# A helical minibinder against HxlR

The site on HxlR, an HTH-type transcriptional activator from Eubacteriales, poses a problem of mixed chemistry. Leucine, isoleucine, methionine and tryptophan side chains lie close to serines and acidic residues, so a binder has to cover greasy surface without stranding polar groups away from water.

Target sequence: MTVSTVATTVSLIGSKWKLLIIRNLLERPWRFNELKKNLEGISQKVLTDSLRSMENDGLIIRTVYPEVPPRVEYSLSELGLTLKPILDSMVEWGNAYKKI

Starting sequence of the 93-residue minibinder: DDMDELIKFLRLVLDFLKVFVKIFGDELPDEEKKLDFDDFDDDELEEIINKVKEDLGEEGSGPGDIMQALFDIVLNTDAPIDFLEFLVKIKKR

Co-folded model of the target and the binder:
Amino acid sequence: MTVSTVATTVSLIGSKWKLLIIRNLLERPWRFNELKKNLEGISQKVLTDSLRSMENDGLIIRTVYPEVPPRVEYSLSELGLTLKPILDSMVEWGNAYKKI
Amino acid sequence: DDMDELIKFLRLVLDFLKVFVKIFGDELPDEEKKLDFDDFDDDELEEIINKVKEDLGEEGSGPGDIMQALFDIVLNTDAPIDFLEFLVKIKKR
């Protein structure tokens, strides 16, 4: 598998939702239903799959607090936090592009 | 100018990969574990960017397309491993 082939296999829809989830998690930890409500239009299946994928990739951490009922929160891992400057750079490029 | 901005963006991707190797390093080949991500000079980074540009082709090689391709490396489970193999090849030359 070449670098180019791997780079082009990412689903645009999957990448969009992962970007938005990471943006929210950069602010604070979020619960599943909070994310689903904030991310207008996301289905439960897509949110579940996205969170599972990012957890498996080591980008986010799922924490279970032993309350009644249990509270589950998602937060960025150390690896996930390195995405902040990358996202900031992409936003800067998007803003400059719009002005052109 | 666009190349300078793409080089800066790629350095951010290398910072991600440094942490990735720290976390998953025991599962990686020795050559990838030994990569010094701070030892890539601008000529080497430009070469990497030009290879991504070539792979995207003429119609898909604007600066935004190249940044998206580099960002896709950090979003996919298999992409960091394949990219690390590529980086080892760059340093071997």
């Amino acid at each position: 598998m070449t670098v180019s082939t791997v780079a082009t296999t990412v689903s645009l829809i999957g990448s969009k939702w992962k970007l938005l989830i990471i943006r929210n998690l950069l602010e604070r930890p979020w619960r599943f239903n909070e994310l689903k409500k904030n991310l207008e239009g996301i289905s439960q299946k897509v949110l579940t799959d996205s969170l599972r994928s990012m957890e498996n990739d080591g980008l986010i951490i799922r924490t279970v607090y032993p309350e009644v009922p249990p509270r589950v929160e998602y937060s960025l891992s150390e690896l996930g936090l390195t995405l902040k400057p990358i996202l900031d750079s992409m936003v800067e490029w998007g803003n400059a592009y719009k002005k052109i | 100018d666009d190349m300078d901005e793409l080089i800066k963006f790629l350095r951010l991707v290398l910072d991600f990969l440094k942490v990735f190797v720290k976390i998953f390093g025991d599962e990686l080949p020795d050559e990838e574990k030994k990569l010094d991500f701070d030892d890539f000079d601008d000529d080497e980074l430009e070469e990497i960017i030009n290879k991504v540009k070539e792979d995207l082709g003429e119609e898909g090689s604007g600066p935004g397309d190249i940044m998206q391709a580099l960002f896709d490396i950090v979003l996919n489970t298999d992409a960091p491993i394949d990219f690390l193999e590529f980086l080892v090849k760059i340093k071997k030359r």

All structures and effects on binding described here come from computation and have yet to be checked by experiment. Each mutant is made from, and compared with, the template, meaning the best design up to that point. Substitutions always refer to the binder.

## Contacts along helices 1, 3, 4 and 5

The first mutant combines Phe9Ile, Asp55Glu and Ala79Gly. Phe9, in helix 1, lies against target Ile86, Ser89 and Met90, while Asp55 in helix 3 meets target Ser4 and Ala79 in helix 5 meets target Val6. The combination is expected to reduce affinity, and the model no longer places the binder reliably. Losing the ring or loosening helix 5 with glycine could each contribute.

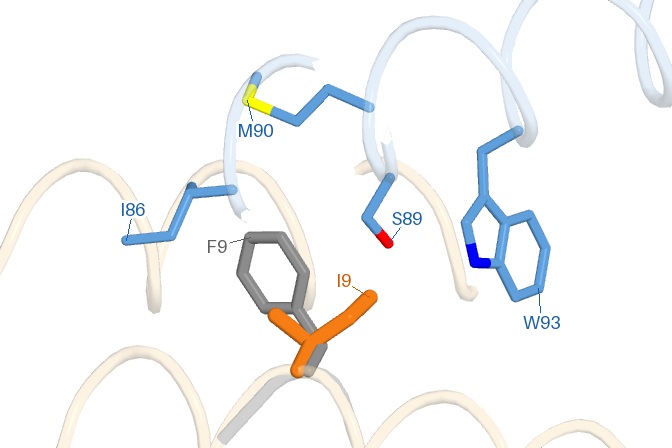
Phe9Ile overlaid on the template's pose near target Ile86, Ser89, Met90 and Trp93, with the old side chain gray, the new one orange and target residues blue. Dashes in these pictures mark polar contacts in a single prediction; some don't hold up in repeat predictions, and the text doesn't count them.

Phe71Ile alters a helix 4 residue that nestles among target Leu19, Ile86, Leu87 and Met90. This substitution alone is expected to reduce affinity, leaving the binding mode uncertain. Isoleucine is still hydrophobic, so the likely issue is shape: a shorter, branched side chain cannot span the patch as the ring does.

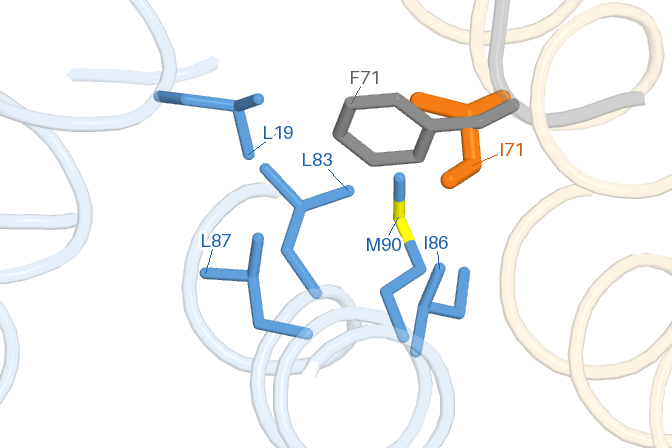
Phe71Ile overlaid on the template's pose, with target Leu19, Leu83, Ile86, Leu87 and Met90.

Gly25Pro, Thr77Ser and Asp82Glu come together. Gly25 in helix 1 has no lasting target contact; in helix 5, Thr77 hydrogen-bonds to target Asp57 and Asp82 rests on target Met1. Lower affinity is expected, and no dependable complex emerges. Proline may strain the backbone at 25, but the effects cannot be separated.

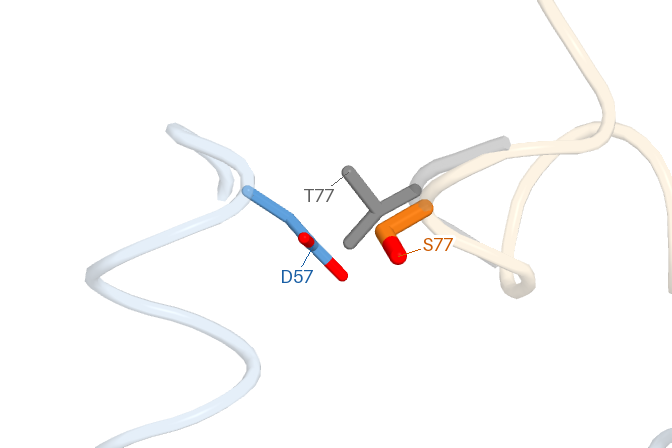
Thr77Ser overlaid on the template's pose beside target Asp57.

Phe9Leu, Val74Ile and Phe83Leu exchange hydrophobic residues that touch, respectively, the target's Ile86/Ser89/Met90 patch, its Leu83 and its Val3. These swaps are expected to reduce affinity. With the docking unresolved, one can only infer that shape matters as well as greasiness somewhere in this set.

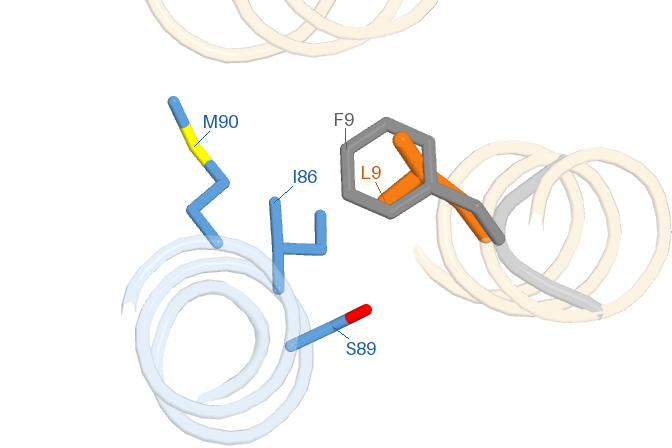
Phe9Leu overlaid on the template's pose, facing target Ile86, Ser89 and Met90.

Another mutant carries Phe16Tyr, Asp55Asn and Phe86Asn. Phe16 of helix 1 sits against target Leu59, Leu79 and Leu83, Asp55 against target Ser4, and Phe86 of helix 5 against target Val3. Affinity is expected to fall, and the binder's position becomes unclear. Both phenylalanine substitutions bring polar groups to nonpolar surfaces, a plausible cost.

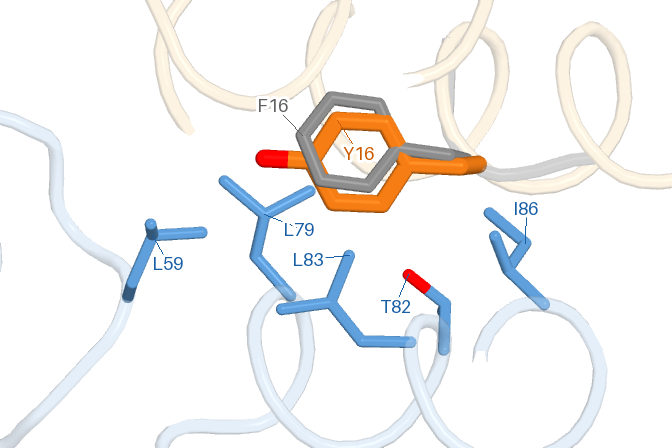
Phe16Tyr overlaid on the template's pose among target Leu59, Leu79, Thr82, Leu83 and Ile86.

## Around the target's N-terminus

Ala79Glu replaces the methyl group that touches target Val6. It is expected to reduce affinity and yields no trustworthy arrangement of the two chains. A long, charged side chain probably suits this close nonpolar contact poorly.

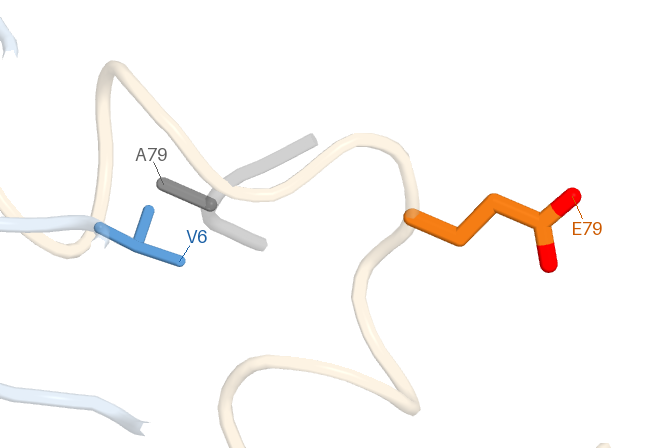
Ala79Glu overlaid on the template's pose next to target Val6.

Asp72Phe, Ala79Ser and Phe83Tyr are made jointly. Asp72 in helix 4 only grazes target Ala7 and Ser15, while Ala79 and Phe83 cover target Val6 and Val3. The expected result is reduced affinity, with the new contacts undetermined. Crowding at 72 or hydroxyls beside the valines might be responsible. Glycine, glutamate and serine at 79 have all appeared in lower-ranked mutants, though only glutamate was tested alone.

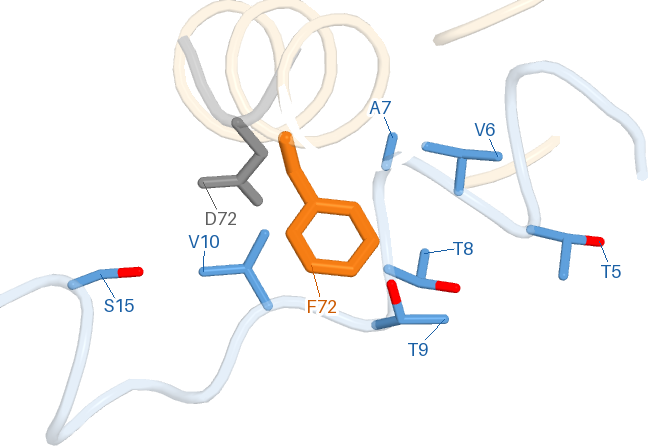
Asp72Phe overlaid on the template's pose, with target residues Thr5 through Val10 and Ser15.

## The faces of helices 1 and 4

Val13Ser changes a helix 1 residue that just brushes target Ile86. It is expected to reduce affinity, and the complex is poorly defined. So light a contact hardly explains this; the valine may instead support the binder's own packing.

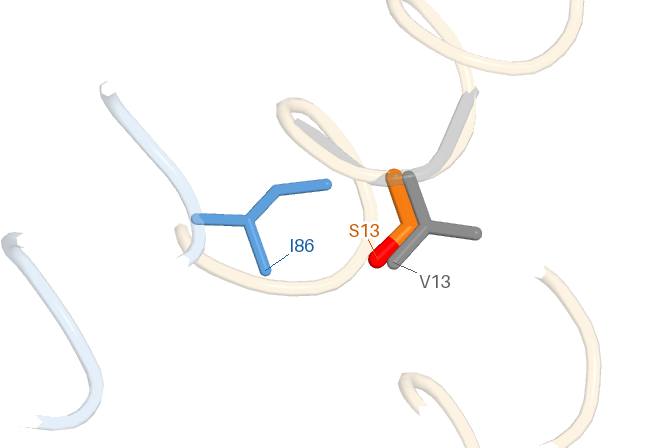
Val13Ser overlaid on the template's pose near target Ile86.

Val19Lys, Pro63Val and Asp72Asn span both helices. Val19 lies on target Leu79 and Thr82, Pro63 on target Trp93, and Asp72 near target Ala7 and Ser15. Together they are expected to reduce affinity, and no convincing orientation is found. Lysine could in principle reach target Glu78, but it would also put charge on a leucine contact. No single substitution can be blamed.

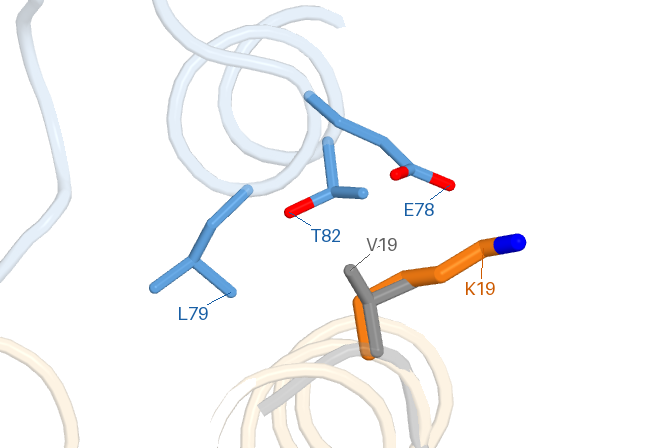
Val19Lys overlaid on the template's pose, with target Glu78, Leu79 and Thr82.

## Helices 4 and 5 and the adjoining helix 1

Asp78Asn removes a charge from a helix 5 position that does not regularly touch the target. Affinity is expected to stay about the same, so the starting design remains the template. Asn78 also stays clear of the target, which probably explains the indifference, although binder Met67 loses contact with target Met90.

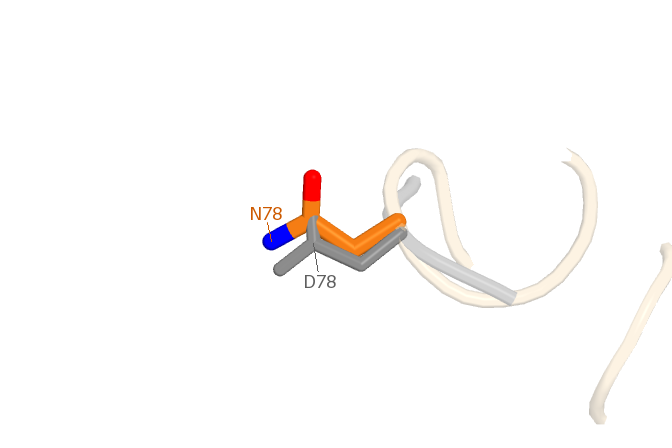
Asp78Asn, with no target residue near enough to draw.

Gln68Tyr, Asp72Asn and Asp82Glu form the next mutant. Gln68 in helix 4 skims target Met90, Asp72 skims target Ala7 and Ser15, and Asp82 contacts target Met1. This set is expected to enhance affinity and becomes the template. Tyr68 settles against target Leu12 and Met90, Asn72 hydrogen-bonds to target Ser15, and Glu82 has no persistent partner. Added ring packing and a neutral hydrogen-bonding group are plausible gains, but neither is isolated. Asn72 and Glu82 each occurred earlier in lower-ranked mutants, so the accompanying substitutions evidently matter.

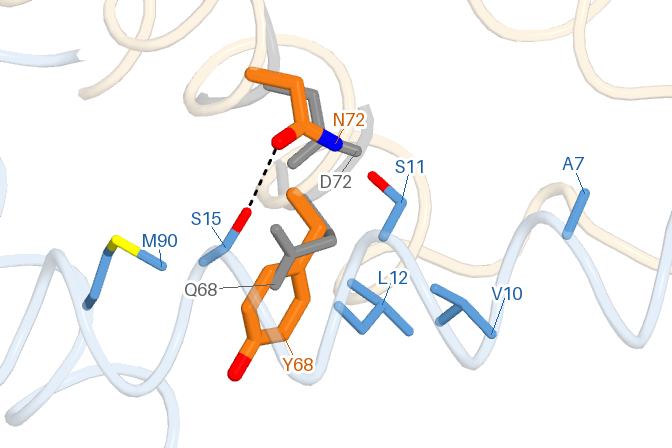
Asp72Asn and Gln68Tyr with target Ala7, Val10, Ser11, Leu12, Ser15 and Met90.

Leu12Pro falls within the binder's helix 1, where the leucine covers target Pro85 and Ile86. It is expected to reduce affinity sharply, and the model cannot settle on a complex. Proline lacks the amide hydrogen needed in mid-helix, so it probably distorts the helix as well as removing the leucine's packing.

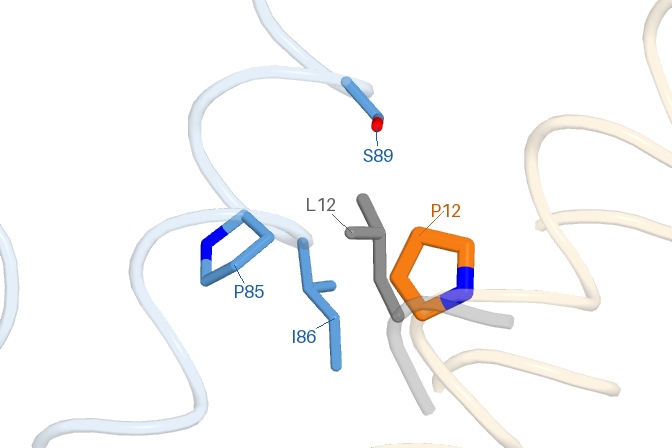
Leu12Pro beside target Pro85, Ile86 and Ser89.

Thr77Arg replaces the hydrogen-bond partner of target Asp57. Enhanced affinity is expected, and the arginine is carried forward. Arg77 lies against Asp57 and makes a backbone hydrogen bond with it. Elsewhere, binder Leu75 gains contact with target Lys18, while binder Met67 leaves target Met90. The longer side chain and its positive charge may suit this acidic spot, although no salt bridge is seen.

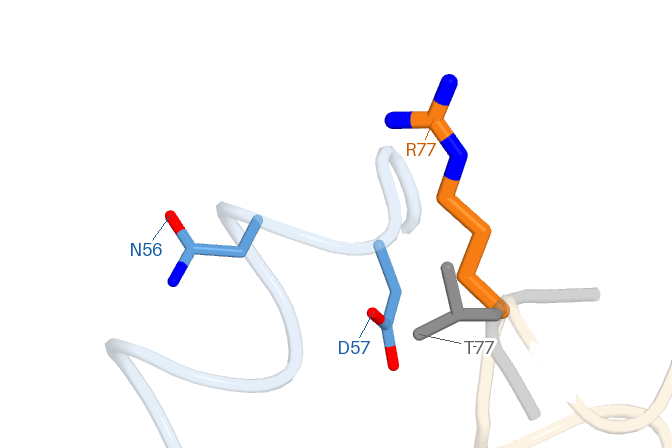
Thr77Arg with target Asn56 and Asp57.

Pro80Thr alters a helix 5 residue with no consistent target contact. The substitution is expected to enhance affinity and joins the template. Thr80 makes no stable contact either, so the interface offers no explanation. Releasing the proline's backbone constraint may help helix 5 position its other residues.

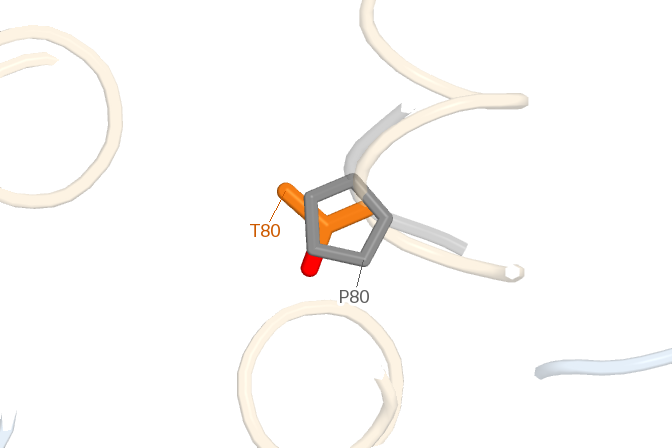
Pro80Thr, with no target residue within drawing range.

Tyr68Phe, Arg77Thr and Glu82Lys are applied together. In the current template, Tyr68 only lightly touches target Met90, Arg77 engages target Asp57, and Glu82 grazes target Val6. A large drop in affinity is expected, with no reliable docking. The mutant undoes the favorable arginine substitution, but the lost hydroxyl at 68 and reversed charge at 82 may add to the cost.

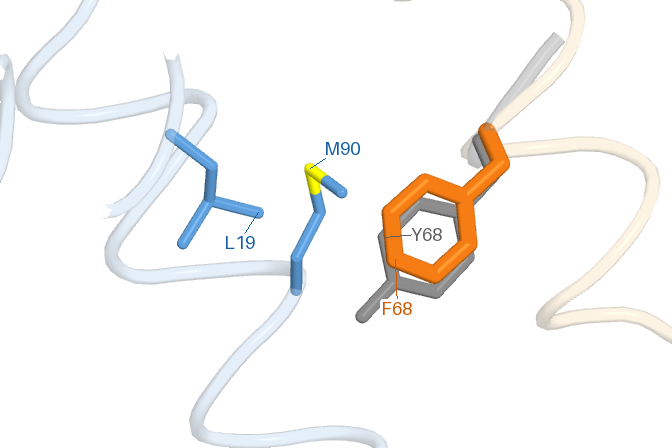
Tyr68Phe overlaid on the template's pose near target Leu19 and Met90.

Asn76Ser shortens a residue in the loop between helices 4 and 5 that makes glancing contact with target Val10 and Asp57. It is expected to reduce affinity greatly, and the binding geometry becomes uncertain. Those faint contacts do not account for the size of the effect. Asparagine may stabilize the turn that presents binder Arg77.

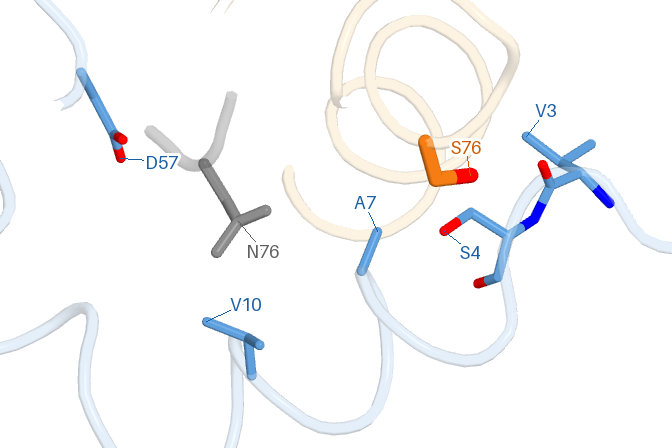
Asn76Ser overlaid on the template's pose, with target Val3, Ser4, Ala7, Val10 and Asp57.

Glu82His changes the helix 5 acid at the edge of target Val6. Affinity is expected to fall steeply, and the binder is not placed with any certainty. Again the contacts explain little. Since the mutant with lysine here also ranks far lower, negative charge may be useful, perhaps for stabilizing the early part of helix 5.

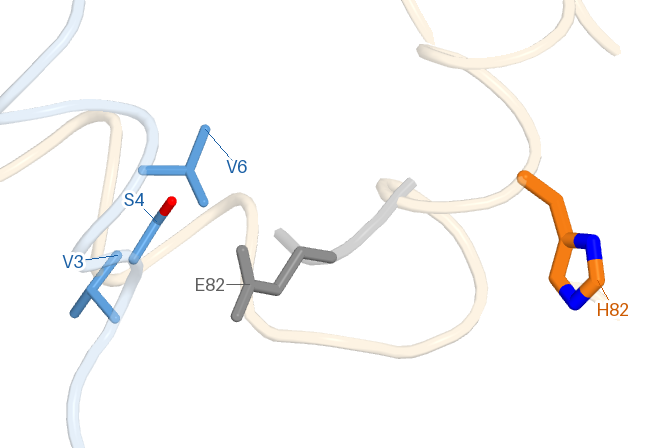
Glu82His overlaid on the template's pose near target Val3, Ser4 and Val6.

Gly64Trp adds a large ring to helix 4, where glycine scarcely meets target Trp93. Essentially no change in affinity is expected, and the template keeps its glycine. Trp64 does lie against target Met90, Trp93 and Gly94, but the cost of accommodating the ring may offset the added packing.

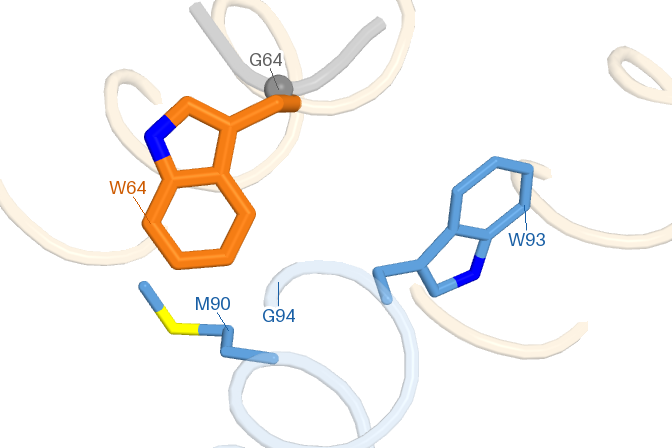
Gly64Trp with target Met90, Trp93 and Gly94.

## The complete interface

The best design is the template reached with Pro80Thr. It carries Gln68Tyr, Asp72Asn, Thr77Arg, Pro80Thr and Asp82Glu, has a confidently modelled interface, and is expected to bind far more tightly than the starting design.

Final sequence: DDMDELIKFLRLVLDFLKVFVKIFGDELPDEEKKLDFDDFDDDELEEIINKVKEDLGEEGSGPGDIMYALFNIVLNRDATIEFLEFLVKIKKR

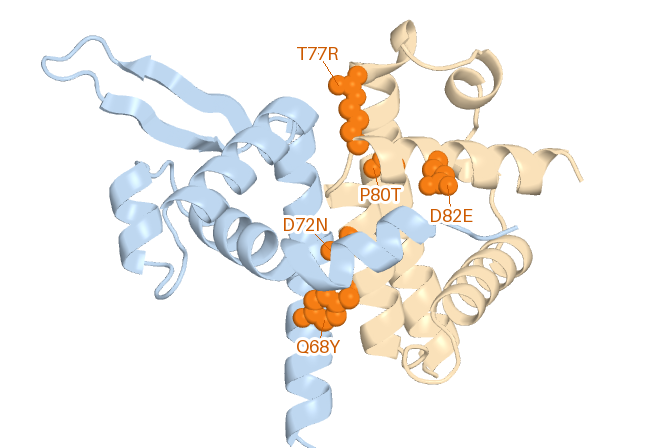
The final complex, with the target pale blue, the binder pale orange and side chains that differ from the start as orange spheres.

The predictions favor a hydrophobic core from helices 1 and 4. Binder Phe9, Leu12, Phe16, Val19, Phe20 and Ile23 follow the target surface from Leu79 to Met90, Phe71 spans target Leu19, Ile86 and Met90, and Val74 covers target Leu83. Binder Pro63 and Met67 meet target Trp93, while Phe83 and Phe86 cover target Val3. The case for an aromatic ring is clearest at 71; the other phenylalanines were changed only in combinations or not at all.

Around this core, the favored design pairs binder Lys22 with target Glu78 in a salt bridge, Asp55 with the backbone of target Val3, Asn72 with target Ser15, and Arg77 with target Asp57. The predictions also favor binder Val13, Asn76, a small nonpolar residue at 79, threonine over proline at 80 and an acid at 82, although these touch the target little or not at all. They argue against proline within helix 1, charge at position 79 and a smaller branched residue at 71. Adding contact for its own sake is not favored either, since the extra packing of Trp64 leaves the predicted affinity about the same.